# Side-chain choices for an antibody against an NTF2 family protein

The starting design is an antibody Fv that sits along a helix of a bacterial nuclear transport factor 2 (NTF2) family protein, with two loops reaching the neighbouring strands.

Target sequence: MVNNDSSLESLVARFLQALANKDAAGVEALFADEIDWFVPGHPDLPWTGARSKGSQVAEYFHTMWPHFDSDKSSVQLDKLVLSGEDAVIFATFAHTARSTGRSFVTPAVLHLVAADGEFVRMHLSEDTEAVARAFFD

Starting design: VH: QVQLVQSGAEVKKPGASVKVSCKGSGYTKSVIFIHWVRQAPGQRLEWIGEILFNGTDKRYNQKFKGRVTLTVDISASTAYMELSSLRSEDTAVYYCARVDILDLDSFIWGQGTLVTVSS VL: DVVMTQSPLSLPVTPGEPASISCRSSQSLDGWLYLDLLNWYLQKPGQSPQLLIYGASNRASGVPDRFSGSGSGTDFTLKISRVEAEDVGVYYCMQSLNSQWTFGQGTKVEIK

Antibody residues carry H: or L: for the heavy or light chain and are numbered sequentially along each; target residues have no prefix. H:Val31, H:Phe33 and H:Leu52 gather around Ala13 on the helix, while H:Asp57 forms a salt bridge with Arg14. CDR-H3 covers Leu16, Leu77 and Leu80, L:Trp32 rests against Leu19, Val75 and His95, and CDR-L3 hydrogen-bonds to Gln17 and Asn21.

All structures and binding outcomes here come from computation, not measurement.

1. What happens when H:Thr56 changes to Glu? The mutant is predicted to bind better. Threonine in this CDR-H2 position leans on Asp5, whereas glutamate hydrogen-bonds to Ser7 and Ser10. Its long reach and carboxylate plausibly suit those hydroxyls, outweighing a lost bond between H:Arg59 and Gln17. This becomes the baseline, the design on which further mutations are made and judged.

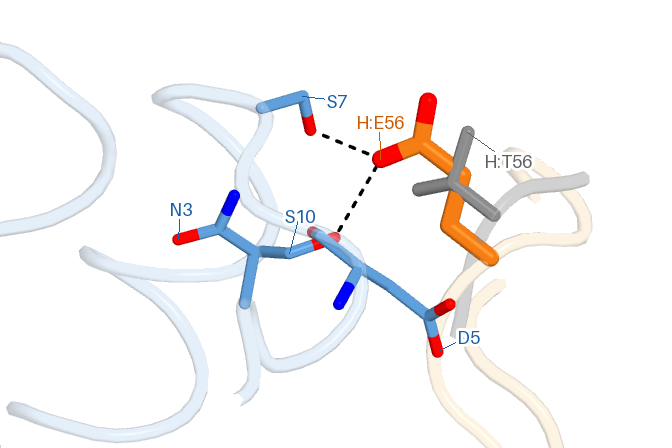
H:Thr56 (gray) to Glu (orange), with the target's Asp5, Ser7 and Ser10 in blue. Each close-up shows one of several predicted models, with close polar atoms joined by dashes; a bond that most other predictions lack is treated as absent in the text.

2. How does L:Ser99 to Asn fare in CDR-L3? It is predicted to bind better, and the mutation is kept. Serine hydrogen-bonds to Gln17; asparagine lies against Gln17 and bonds to Asn21 instead. The larger amide seems to help by engaging both residues at once.

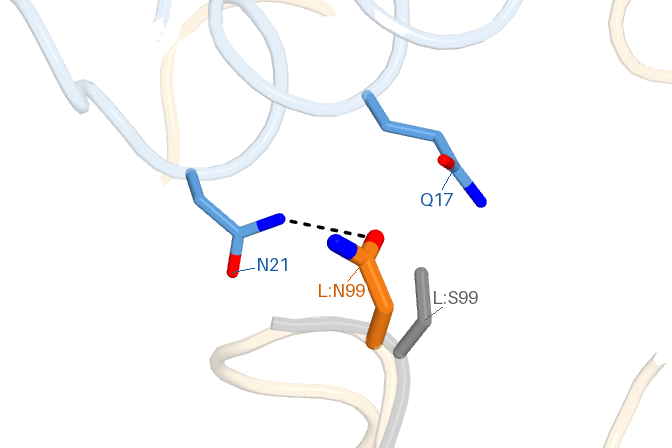
L:Ser99 to Asn, beside Gln17 and Asn21.

3. What about H:Glu56 to Thr together with L:Asn99 to Gly? Predicted binding is far worse, so the baseline stays. Threonine gives up the hydrogen bond to Ser10, and glycine, lacking a side chain, hardly reaches Gln17 or Asn21. Elsewhere, H:Phe33 slips off Gln17 and H:Leu102 off Leu80. Losing polar contacts at both ends of the helix is a likely cause, though the two mutations' shares cannot be separated.

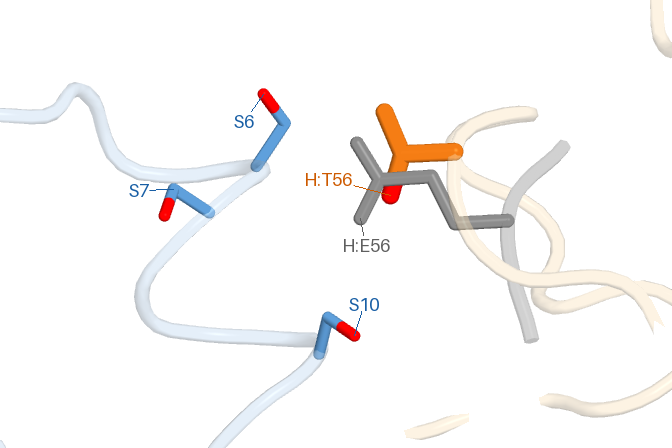
H:Glu56 to Thr, near Ser6, Ser7 and Ser10.

4. Does H:Leu102 to Phe make a difference in CDR-H3? The mutant is predicted to bind about as well as the baseline, which keeps leucine. Leucine touches Leu77 and Leu80 on the strands, and the ring adds Leu16, Lys79 and Ile89. This largely hydrophobic patch apparently has room for an aromatic group, but the wider contact brings no clear benefit.

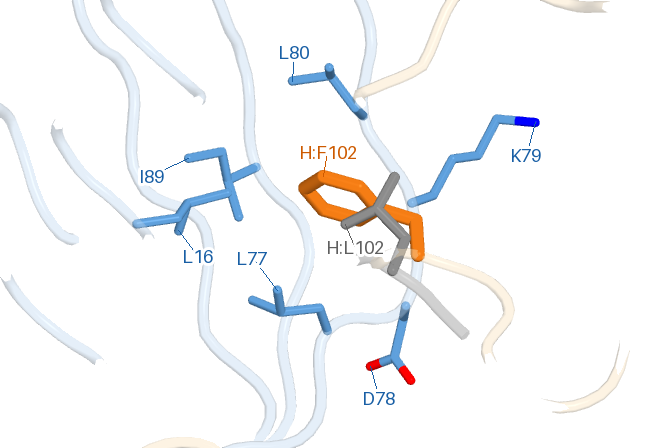
H:Leu102 to Phe, among Leu16, Leu77, Lys79, Leu80 and Ile89.

5. What does L:Leu37 to Ser do in CDR-L1? This mutant is predicted to bind worse and is set aside. Leucine only grazes Ala20 and Asn21, and serine makes no lasting contact. However, L:Trp32 also loses touch with Trp65, suggesting that the leucine's bulk helps position the loop.

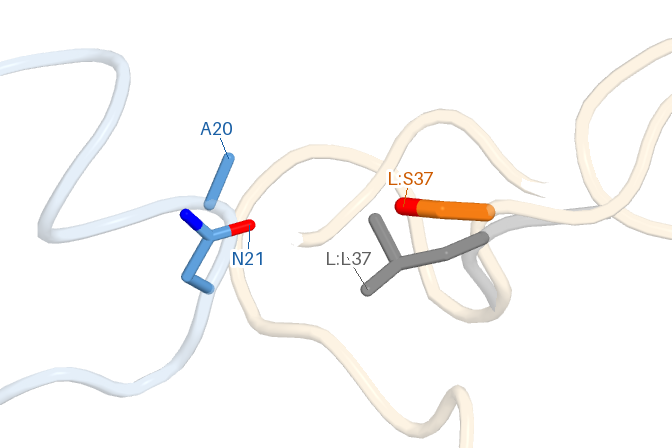
L:Leu37 to Ser, shown with Ala20 and Asn21.

6. In the same loop, how about L:Gly31 to Trp? It is predicted to bind far worse, and glycine stays. Where glycine brushes Ala20 and Lys22, tryptophan lies against Lys22 and Trp65 and hydrogen-bonds to the backbone of Leu19 and Ala20. Meanwhile, L:Trp32 loses its Leu19 contact and its backbone-to-backbone bond with Ala20. The new ring seems to make its contacts at its neighbour's expense.

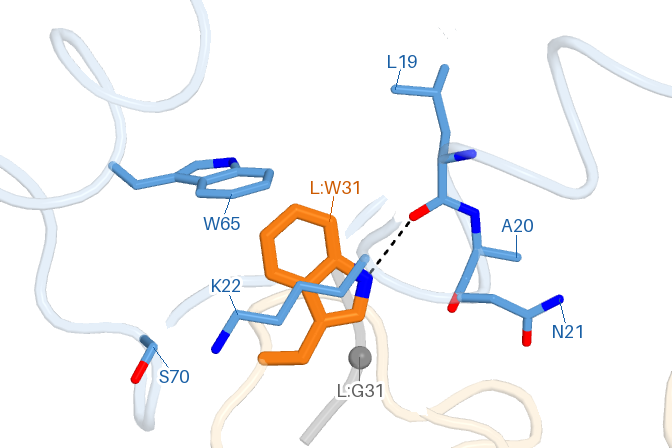
L:Gly31 to Trp, with Leu19, Ala20, Lys22 and Trp65.

7. What comes of pairing H:Glu56 to Thr with L:Trp32 to Tyr? The pair is predicted to bind worse, and neither is kept. Threonine again lacks the bond to Ser10. Tyrosine preserves the backbone bond to Ala20 and contacts with Leu19, Lys22 and Trp65, but its smaller ring misses Met64, Val75 and His95. Since threonine already trails glutamate in the first comparison, the tyrosine's own cost is uncertain.

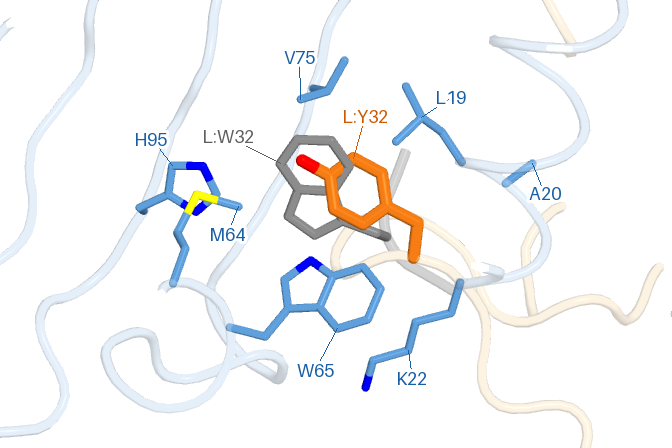
L:Trp32 to Tyr, with Leu19, Ala20, Lys22, Met64, Trp65, Val75 and His95.

8. Does L:Asn98 to Thr matter in CDR-L3? Predicted binding gets worse, so asparagine remains. Both residues make a backbone hydrogen bond with Asn21, and L:Leu97 even gains contact with that residue. The contacts do not explain the drop.

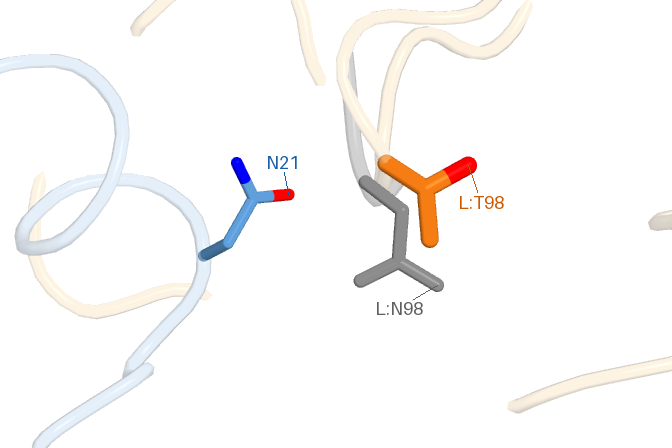
L:Asn98 to Thr, next to Asn21.

9. How does CDR-H1 respond to H:Val31 to Phe? The mutant is predicted to bind far worse and is dropped. Valine sits on Ala13, while phenylalanine also extends to Val12, Leu80 and Leu82. At the same time H:Leu102 loses Leu80, so the rigid ring may be crowding CDR-H3 where helix meets strand.

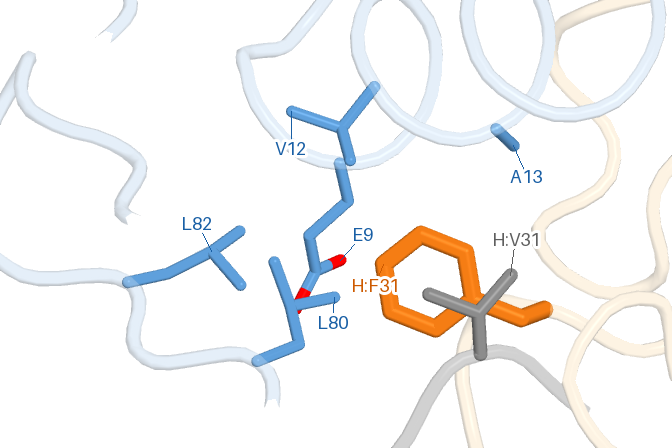
H:Val31 to Phe, among Val12, Ala13, Leu80 and Leu82.

10. What about L:Asn98 to Leu? It is predicted to bind worse, leaving the baseline unchanged. The backbone bond with Asn21 survives, so again the contacts offer no explanation. With both threonine and leucine falling short, asparagine may favor the local loop shape.

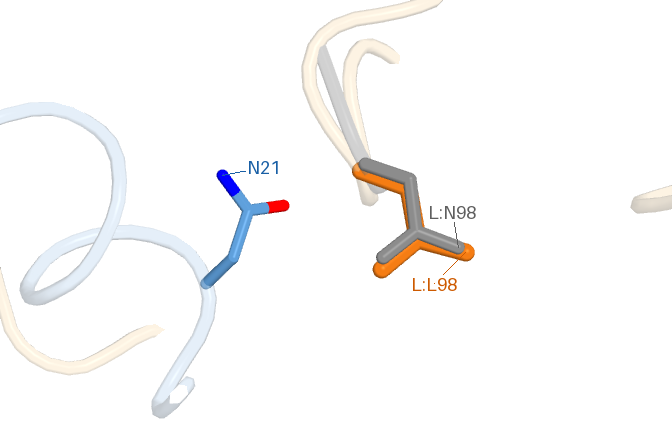
L:Asn98 to Leu, next to Asn21.

11. What happens with H:Val31 to Ile plus H:Ile101 to Leu? Together they are predicted to bind better, and both enter the baseline. H:Ile31 keeps Ala13 and adds Glu9, Val12 and Leu80, while H:Leu101 in CDR-H3 keeps Leu16 and adds Ala13. H:Leu102 retains Leu80 and gains Lys79, although L:Trp32 loses Val75. These modest aliphatic changes may fill space without the crowding suspected for H:Phe31, but neither can be credited alone.

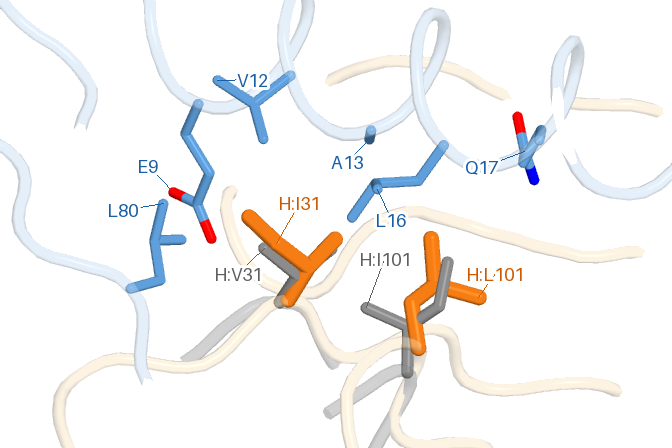
H:Val31 to Ile and H:Ile101 to Leu, with Glu9, Val12, Ala13, Leu16 and Leu80.

12. How does H:Leu52 to Asp fare in CDR-H2? Worse binding is predicted, and leucine is retained. Leucine lies across Glu9, Ser10 and Ala13, whereas aspartate puts a negative charge near that of Glu9. Hydrogen bonds from H:Glu50 to Gln17 and from H:Asn54 to Ser7 and Ser10 also disappear. Repulsion and lost packing probably unsettle the loop.

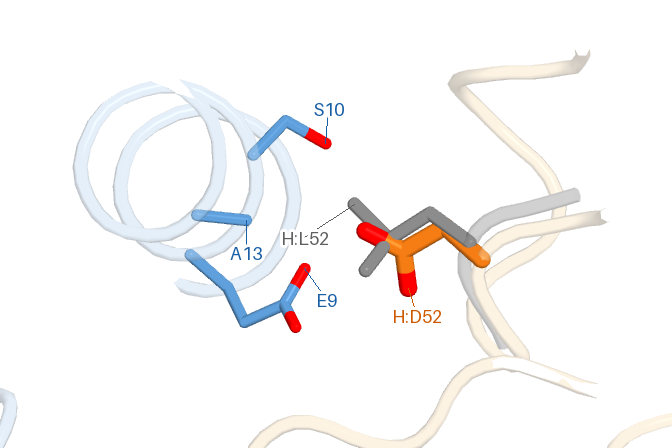
H:Leu52 to Asp, beside Glu9, Ser10 and Ala13.

13. What is the effect of L:Leu97 to Ile in CDR-L3? Predicted binding is essentially unchanged, and the baseline stands. Either isomer only skims Asn21, which may be why branching matters little here. L:Trp32 regains Val75 without evident benefit.

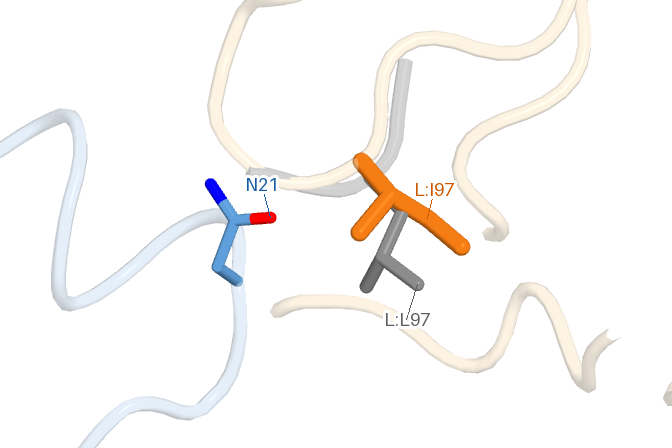
L:Leu97 to Ile, near Asn21.

14. What about H:Leu102 to Phe combined with L:Leu35 to Gly? The mutant is predicted to bind better and becomes the baseline. Phenylalanine adds Leu16 and Ile89 to leucine's contacts with Leu77, Lys79 and Leu80, while H:Leu101 loses Ala13. Neither L:Leu35 nor its replacement holds onto the target, yet their loop, CDR-L1, gains contacts: L:Asp30 forms a salt bridge with Lys22, and L:Leu33 meets Ala20 and Leu77. Glycine may let the loop settle differently. Phenylalanine alone is neutral on an earlier baseline, so the gain could come from glycine, the pairing or the changed surroundings.

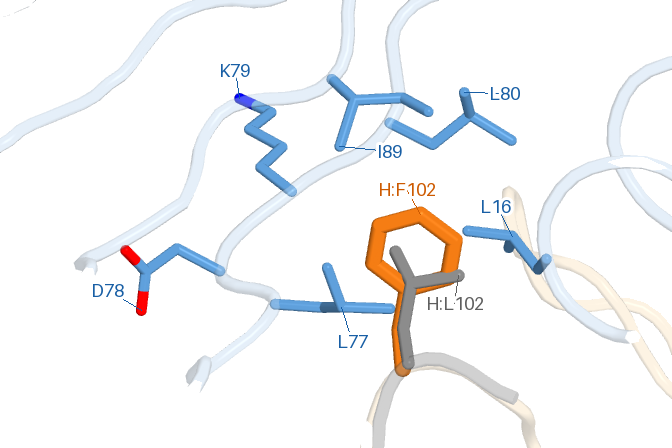
H:Leu102 to Phe, shown with Leu16, Leu77, Lys79, Leu80 and Ile89.

This mutant is the best of the series and is predicted to bind far better than the start, with a confidently modelled interface. It carries H:Val31 to Ile, H:Thr56 to Glu, H:Ile101 to Leu, H:Leu102 to Phe, L:Leu35 to Gly and L:Ser99 to Asn.

Final design: VH: QVQLVQSGAEVKKPGASVKVSCKGSGYTKSIIFIHWVRQAPGQRLEWIGEILFNGEDKRYNQKFKGRVTLTVDISASTAYMELSSLRSEDTAVYYCARVDLFDLDSFIWGQGTLVTVSS VL: DVVMTQSPLSLPVTPGEPASISCRSSQSLDGWLYGDLLNWYLQKPGQSPQLLIYGASNRASGVPDRFSGSGSGTDFTLKISRVEAEDVGVYYCMQSLNNQWTFGQGTKVEIK

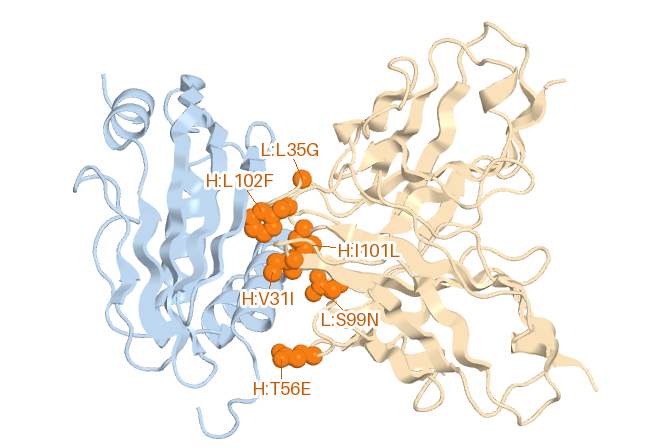
The whole final complex, with the target pale blue, the antibody pale orange and side chains that differ from the start as orange spheres.

What does this target want from a binder? Along the helix, the predictions favor polar side chains with enough reach: H:Glu56 for Ser7 and Ser10, and L:Asn99 for Gln17 and Asn21, alongside the salt bridge from H:Asp57 to Arg14. Around Ala13 and Leu16 they favor medium-sized aliphatic residues, as in H:Ile31, H:Leu52 and H:Leu101, while the strand patch accepts leucine or phenylalanine at H:102. In CDR-L1, the favored arrangement has L:Trp32 against Leu19 and Trp65 with its backbone bonded to Ala20, plus leucine at L:37 and glycine at L:35, the latter tested only together with H:Phe102.

The predictions argue against large rings at H:31 or L:31, a negative charge at H:52, and threonine or leucine in place of L:Asn98. Extra contacts appear to be a poor trade when they cost a neighbouring residue its hold.